# Fitting a nanobody to a bacterial JAB domain protein

A protein surface that mixes oily and charged groups poses a chemical problem: a binder must match its shape while compensating for the water it strips from polar atoms. Here that surface belonged to a bacterial JAB domain-containing protein, and the binder was a nanobody with three variable loops, CDR1 to CDR3.

Target sequence: MDLDSTLDVTIELPQACWKQIISHCRRKLNSEFIAGESEEKKAFGLVAGNKEDAGIIVKRCFALKKNARYQLPYSEYMNKILAHHAIPSETGLANRGWVADPQELKDVTRNCQEQGLTILGAYHMHRVAWQHDATRDTPTELDGILAAGSRMIMFVVSMVDPQKPMMRAFYEGDIAREIPISLVF

Starting nanobody: QVQLQESGGGLVQAGGSLRLSCAASGTTLSNKIVGWYRQAPGKERELVAGILSDWMTIYADSVKGRFTISRDNAKNTVYLQMNSLKPEDTAVYYCAVFKDTDLEAPSNVDYWGQGTQVTVSS

In silico complex, binder last:
């Protein structure tokens, strides 16, 4: 299925994956870190499943533990992009952003191949309300720049209110290309 | 003090439609996770539909494609539009406000409504 040509698809998201994503976000927000995990209030991960004619079927979600954002060459690239596009916030530019750890990405990719799954996209958390964006449930300009051309779905998780989490999905992080989510049992 | 008042139940022939309403006082439903449970005679309560946010809903498999949950923030009311009703949809329908995102756990309900009877005749 070619998502570039249709806006009629829906993402079927298992309630178990929804619970895993929210639990991951809440745990990181509360500084409840597990072994081998970056000690940051950032939550991000991968979403895997299959694309079908009638929709996008999520099967698995993978929480990522490590953030390669600070390692060369990623740190230089991210610092440059952030300096040009980032909106001022409480977090300094050198501490913003995330990059999947290459070994974790390899491990998830192998797991998906063994199960006949495709990586559909990624999720990440927005946690701090901004003056011009109180809900933080849509992609930022930076999100869109980083995701353009990826053919991946960006799941934006707003944890501005951790008791009422919001999640929305956008093809290539493009705010004009939202894909509805339907939770399934 | 939070109160949930269901309305719109009644007797309807199979294939017919009903719209249930859940009006709230003492709380604002627009920032809550709200759902509908039903209980048929001799059965346990089961989740029918839930609205977790303006962008995320859940439906029981038995009602998917026939029932639609929606919210009117101006009226502080949640609706359940029930189309293509079947005799097995006969039950008392309860509005529920949830503590958290696990809608399948009745223990996760903060407030229950009193219920409204829906009877679908053959």
């Amino acid at each position: 299925m070619d998502l570039d040509s249709t806006l009629d698809v829906t993402i079927e998201l298992p309630q178990a994956c929804w619970k895993q994503i929210i639990s991951h976000c809440r745990r990181k927000l509360n500084s409840e870190f597990i072994a081998g995990e970056s000690e940051e209030k950032k939550a991000f991960g991968l979403v895997a499943g299959n694309k079908e004619d009638a929709g996008i079927i999520v099967k698995r979600c993978f929480a990522l533990k490590k953030n390669a954002r600070y390692q060369l060459p990623y740190s230089e690239y991210m610092n440059k992009i952030l300096a040009h596009h980032a909106i001022p916030s409480e977090t300094g530019l050198a501490n913003r952003g995330w990059v999947a750890d290459p070994q974790e990405l390899k491990d998830v990719t192998r797991n998906c191949q063994e199960q006949g799954l495709t990586i559909l996209g990624a999720y990440h958390m927005h946690r701090v309300a901004w003056q011009h964006d109180a809900t933080r449930d849509t992609p930022t300009e930076l999100d869109g720049i980083l995701a353009a051309g990826s053919r991946m779905i960006m799941f934006v998780v707003s944890m501005v209110d951790p008791q009422k989490p919001m999640m929305r999905a956008f093809y290539e992080g493009d705010i004009a290309r939202e894909i509805p989510i339907s939770l399934v049992f | 003090q939070v109160q949930l008042q269901e309305s719109g139940g009644g007797l309807v022939q199979a294939g017919g439609s009903l719209r249930l309403s859940c009006a709230a006082s003492g709380t604002t439903l627009s920032n809550k996770i709200v759902g509908w449970y039903r209980q048929a005679p001799g059965k346990e309560r089961e989740l029918v539909a839930g609205i977790l946010s303006d962008w995320m809903t859940i439906y029981a498999d038995s009602v998917k494609g026939r029932f639609t949950i929606s919210r009117d923030n101006a009226k502080n009311t949640v609706y359940l539009q029930m189309n293509s009703l079947k005799p097995e949809d006969t039950a008392v329908y309860y509005c529920a406000v949830f503590k958290d995102t696990d809608l399948e756990a009745p223990s996760n309900v903060d407030y229950w409504g009193q219920g409204t009877q829906v009877t679908v005749s053959s």

Nothing was measured in a laboratory; every structure and outcome was a computed prediction. Each trial was compared with the reference, the best design up to that point. Residues are numbered sequentially along each chain, not by an antibody scheme.

## Trial 1: L103E

The predicted effect of L103E on affinity was detrimental. The mutation exchanged an oily CDR3 side chain for a negatively charged one. Neither the starting nanobody nor this variant could be placed reliably on the target, so no contact explained the loss.

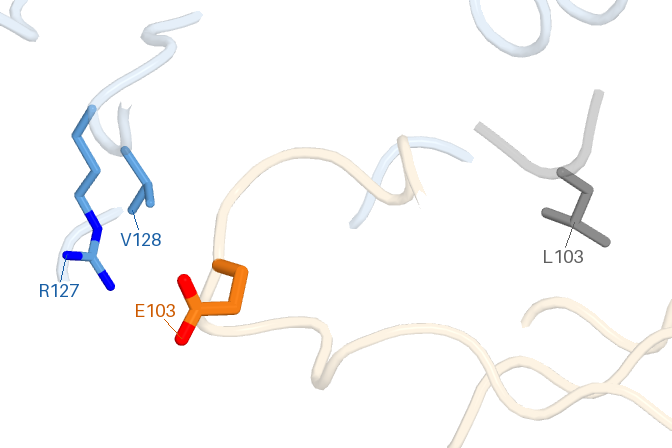
L103E with target Arg127 and Val128, the old binder laid onto the new pose, showing the old side chain in gray, the new one in orange and target residues in blue. These views use one predicted model apiece and draw its polar contacts as dashes; the text follows the consensus of the predictions, so the two can differ.

## Trial 2: W55G, D100E and E104R

When W55G, D100E and E104R were introduced, the modelled complex was weaker. CDR2 lost a large aromatic ring, while CDR3 had one acid lengthened and another replaced by a positive charge. The binding position remained uncertain, and no single mutation could be blamed.

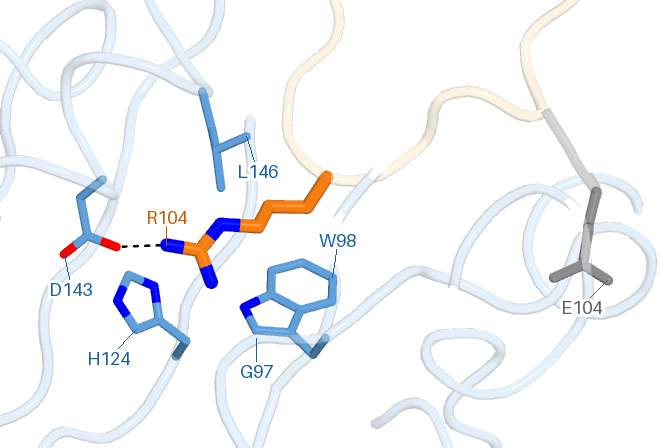
E104R with target Trp98, His124 and Asp143, the old binder laid onto the new pose.

## Trial 3: T57I and Y59P

As a variant of the reference, T57I with Y59P was a weaker predicted binder. Both mutations removed hydroxyl groups from CDR2, and proline also removed a backbone hydrogen-bond donor. That may have disturbed the local backbone, but there were no dependable contacts to check.

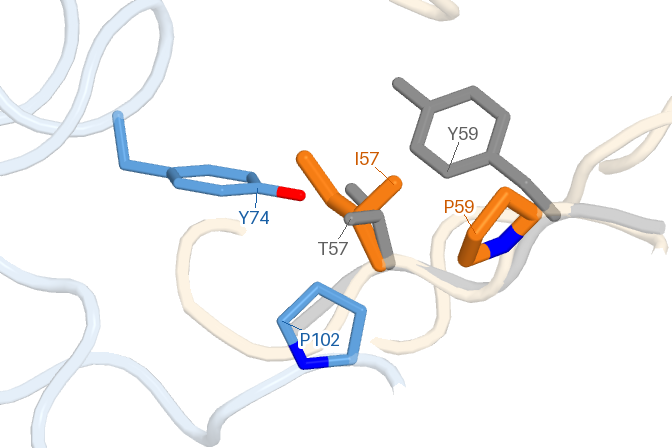
T57I and Y59P with target Tyr74 and Pro102, the old binder laid onto the new pose.

## Trial 4: W55G, M56L and P106E

The combined effect of W55G, M56L and P106E on computed affinity was unfavorable. Adding glycine to CDR2 and removing proline from CDR3 could have loosened both loops, although without a settled pose this was only conjecture.

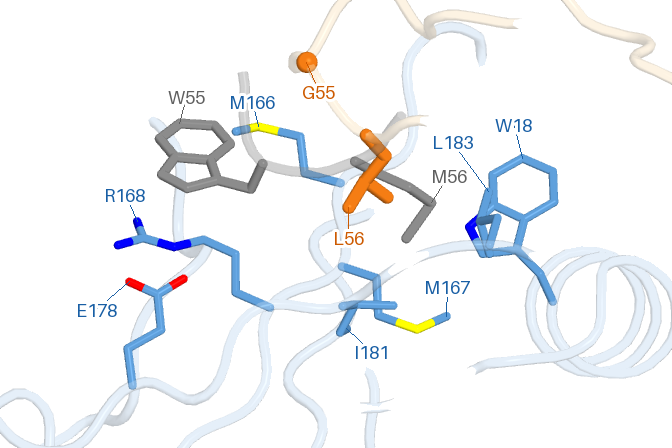
M56L and W55G with target Trp18, Met167, Glu178 and Ile181.

## Trial 5: M56L

With M56L alone, the complex was predicted to be about as tight as before. Trading flexible methionine for branched leucine kept this CDR2 position hydrophobic and left the binding position unresolved. The starting design remained the reference.

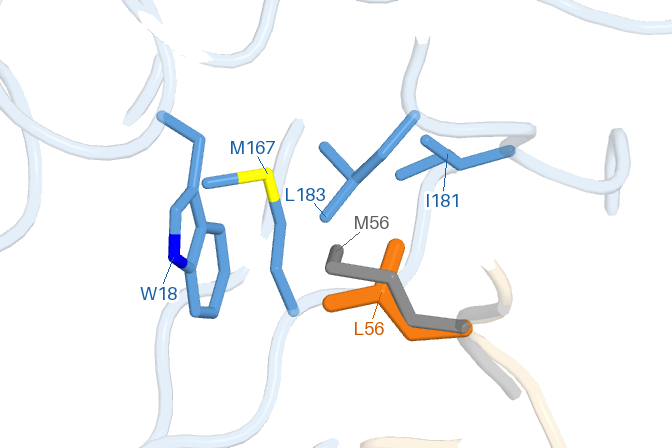
M56L with target Trp18, Met167, Ile181 and Leu183.

## Trial 6: I58L, D100W and E104R

The variant carrying I58L, D100W and E104R was expected to bind more weakly. It reshaped a hydrophobic CDR2 side chain and replaced two CDR3 acids with bulky residues. E104R had now appeared in two losing combinations, but never alone, and no trustworthy contacts revealed its part.

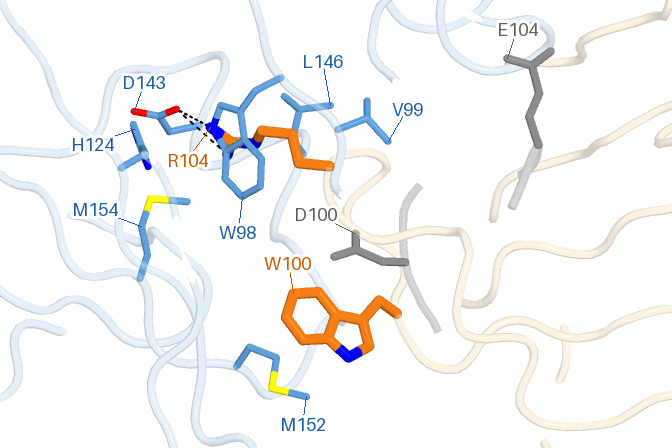
E104R and D100W with target Trp98, His124, Asp143 and Met152, the old binder laid onto the new pose.

## Trial 7: W55T and D100T

The predicted effect of W55T with D100T was strongly beneficial, and this design became the reference. For the first time, the nanobody took a well-defined position. In CDR2, Thr55 lay against target Glu178 and hydrogen-bonded to it, while its backbone paired with that of target Ile181. In CDR3, Thr100 only grazed target Gln163.

Threonine is small, carries a hydroxyl and favors extended backbones, so it plausibly suited a close approach to the target's strand better than tryptophan did. The contacts pointed toward position 55, but neither mutation was tested alone.

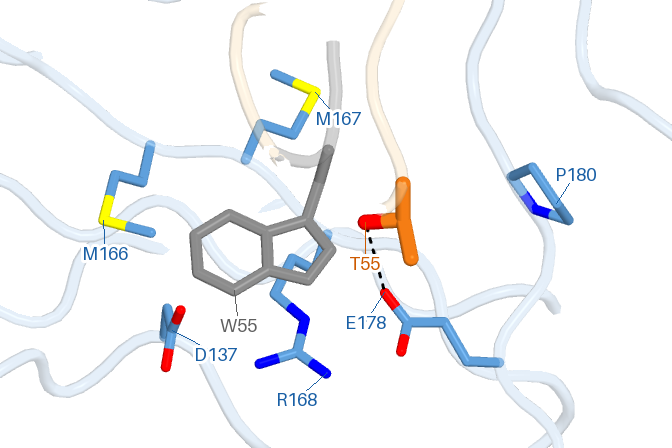
W55T with target Met166, Arg168, Glu178 and Pro180.

## Trial 8: I33V, M56L and E104L

When I33V, M56L and E104L were introduced, the modelled complex was far weaker and its pose became unreliable. In the reference, binder Ile33 had rested on target Lys164, and binder Met56 had nestled among target Trp18, Met167, Ile181 and Leu183. Binder Glu104 had made a hydrogen bond to target Gln15, a salt bridge to Lys19 and a packing contact with Phe185. With all three loops altered at once, the source of the damage was unclear.

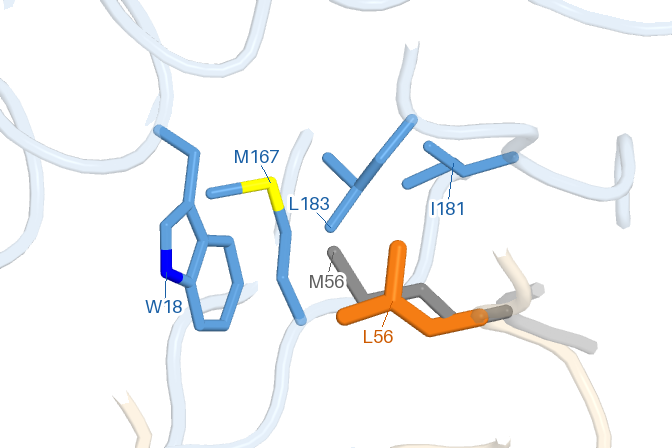
M56L with target Trp18, Met167, Ile181 and Leu183.

## Trial 9: E104L

As a single change to the reference, E104L gave a weaker predicted binder. Leucine could not reproduce the glutamate's polar bonds to target Gln15 and Lys19, and it merely brushed Gln15. Both this position and binder Asp61 lost their packing against target Phe185. In this design, the mutation apparently gave up polar contacts without a hydrophobic return.

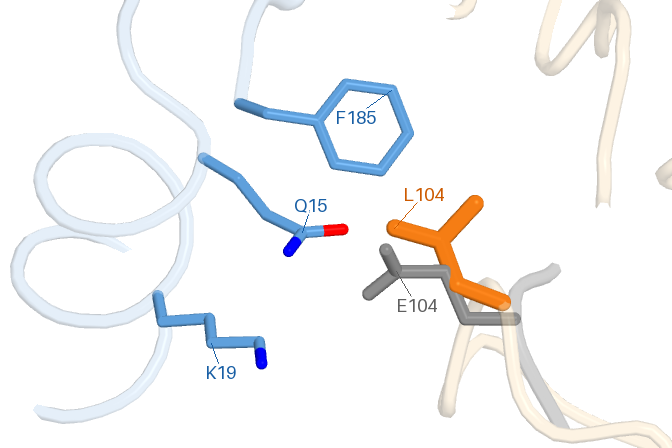
E104L with target Gln15, Lys19 and Phe185.

## Trial 10: I33V

Essentially no effect on affinity was expected from I33V, and the reference stayed unchanged. Shorter by a methyl group, valine in CDR1 only just reached target Lys164, and binder Thr101 lost its contact with target Trp18. Neither packing contact therefore seemed critical.

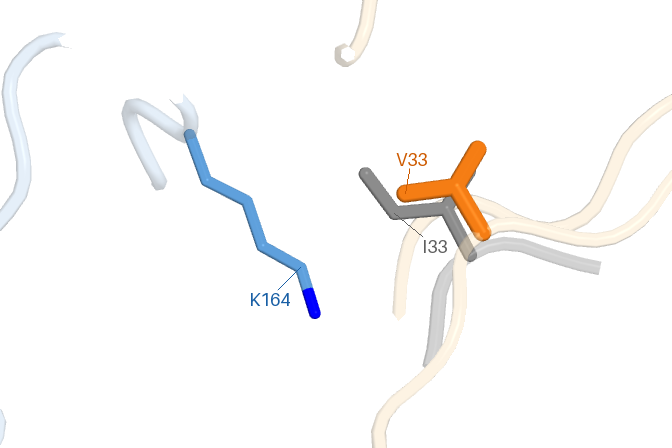
I33V with target Lys164.

## Trial 11: L52K

Once L52K was introduced, the predicted complex was much weaker. Leu52 in CDR2 had leaned on target Leu183, whereas the lysine variant had no dependable pose. A likely reason was the cost of pulling a charged amine out of water and setting it beside hydrophobic side chains.

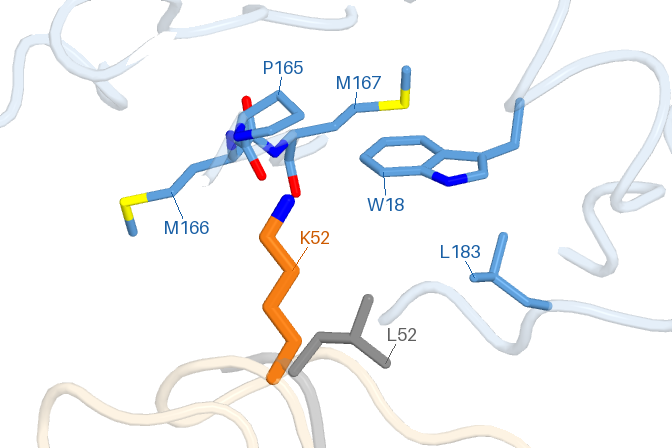
L52K with target Trp18, Met167 and Leu183, the variant laid onto the earlier design's pose.

## Trial 12: I33V and L103P

The variant combining I33V and L103P was a weaker computed binder than the reference. Binder Leu103 had made no lasting contact, but Pro103 settled against target Trp18, Lys19 and Ile22. Binder Thr100 and Thr101 gained hydrogen bonds to the target backbone at Gln163 and Pro165, respectively, and binder Asp102 formed a salt bridge with target Arg26.

Meanwhile, binder position 33 parted from target Lys164, and binder Ile58, Asp61 and Thr101 lost their respective contacts with target Gln15, Phe185 and Trp18. Since I33V alone had been neutral, proline was the likelier cause, by itself or together with valine. It may have rearranged CDR3 at the expense of the wider fit.

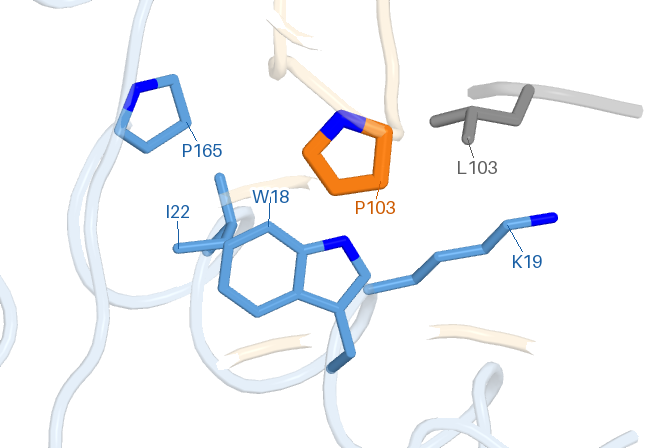
L103P with target Trp18, Lys19 and Ile22, the old binder laid onto the new pose.

## Trial 13: Y59H and T100I

The effect of Y59H with T100I on predicted affinity was detrimental. Binder Tyr59 had lightly touched target Ser182, Leu183 and Phe185, and histidine kept only the latter two. Binder Ile100 skimmed target Gln163 just as threonine had. Such small contact changes did not clearly explain the loss.

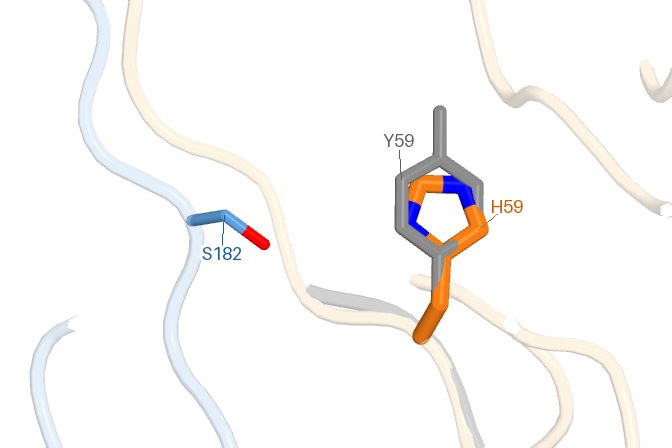
Y59H with target Ser182.

## Trial 14: I58Y, Y59F and E104I

When I58Y, Y59F and E104I were introduced, the computed complex was far weaker, with no reliable arrangement. Binder Ile58 had fitted against target Gln15, Leu183 and Phe185, where a tyrosine ring may have been too bulky. However, the binder also lost the Tyr59 hydroxyl and the Glu104 carboxylate that had engaged target Gln15 and Lys19, so crowding was only one possible cause.

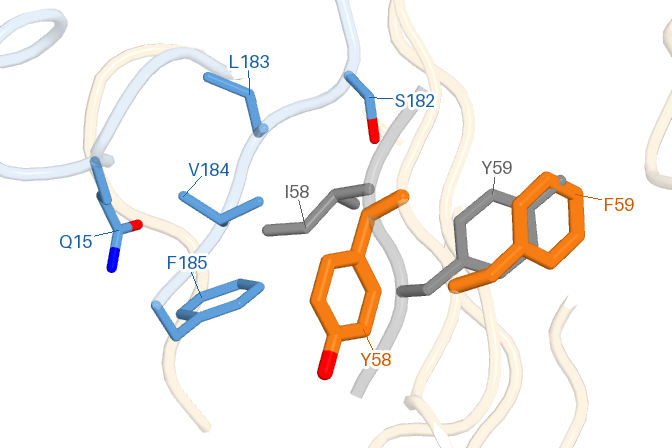
I58Y and Y59F with target Gln15, Leu183, Val184 and Phe185.

## Trial 15: M56L, A105D and P106L

As a variant of the reference, M56L with A105D and P106L was a stronger predicted binder, and all three mutations were carried forward. Binder Leu56 kept the methionine's contacts with target Trp18, Ile181 and Leu183, but not Met167. CDR3 positions 105 and 106 made no persistent target contact before or after.

Elsewhere, binder Tyr59 gained a backbone hydrogen bond with target Leu183, binder Ile33 reached target Met166, and the nanobody's framework residue Leu47 met target Phe185. Binder Leu52, Ile58 and Asp61 gave up their respective contacts with target Leu183, Gln15 and Phe185. The interface seemed to have resettled with better strand pairing, although no single mutation could be credited.

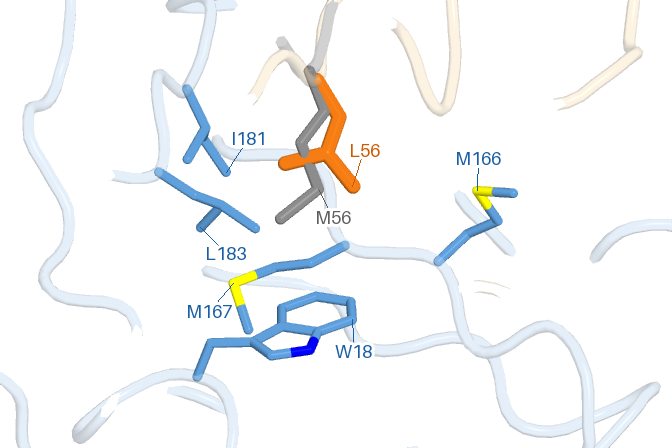
M56L with target Trp18, Met166, Met167, Ile181 and Leu183.

## Trial 16: E104L

The predicted effect of E104L on this reference was strongly beneficial, and the mutation was kept. Binder Glu104 had still been bonded to target Gln15 and Lys19, but no longer lay against Phe185. Leucine surrendered those polar bonds and packed against that aromatic residue, a good partner for an oily side chain.

The same mutation had lowered predicted affinity in trial 9, where leucine missed target Phe185. The two backgrounds differed only by M56L, A105D and P106L. One plausible reading was that the neighboring CDR3 changes, including the loss of a rigid proline, let Leu104 reach its partner.

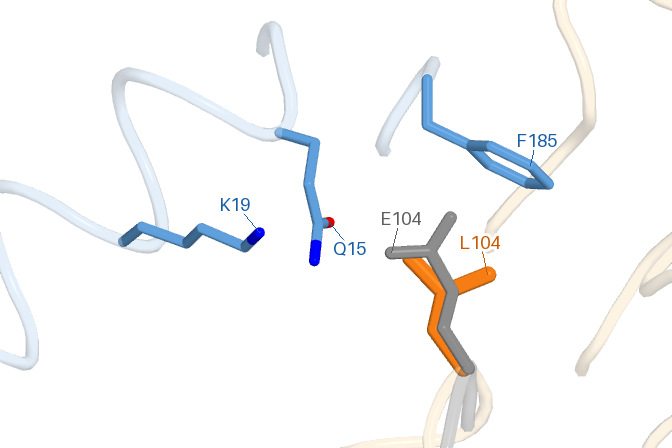
E104L with target Gln15, Lys19 and Phe185.

## The resulting design

The best design overall came from trial 16 and carried W55T, M56L, D100T, E104L, A105D and P106L. It was predicted to bind far better than the starting nanobody, through a confidently modelled interface.

Final nanobody: QVQLQESGGGLVQAGGSLRLSCAASGTTLSNKIVGWYRQAPGKERELVAGILSDTLTIYADSVKGRFTISRDNAKNTVYLQMNSLKPEDTAVYYCAVFKTTDLLDLSNVDYWGQGTQVTVSS

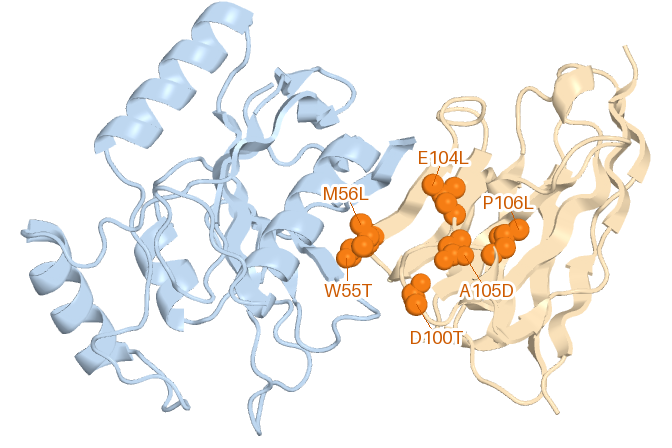
The whole final complex, with the target in pale blue, the binder in pale orange and side chains that differ from the start as orange spheres.

## What this target wants from a binder

The predictions favored backbone pairing with the target strand from Ile181 to Phe185, supplied by binder Thr55, Thr57, Tyr59 and Asp61. A small polar residue suited position 55, where threonine also hydrogen-bonded to target Glu178.

Beside that strand, they favored medium-sized aliphatic side chains. Binder Leu56 covered target Trp18, Ile181 and Leu183, while binder Leu47, Ile58 and Leu104, with the smaller Ala60, gathered around target Phe185. Further support came from binder Ile33 and Thr101 against the target stretch from Lys164 to Met166, and from a salt bridge between binder Lys64 and target Glu12.

The predictions disfavored lysine at binder position 52. Glycine at 55, tyrosine at 58, proline or histidine at 59 and proline at 103 also deserve caution, although they appeared only in combinations. Leucine at 104 was favored only alongside Leu56, Asp105 and Leu106, which suggests giving up the polar bonds there only when the replacement can reach target Phe185.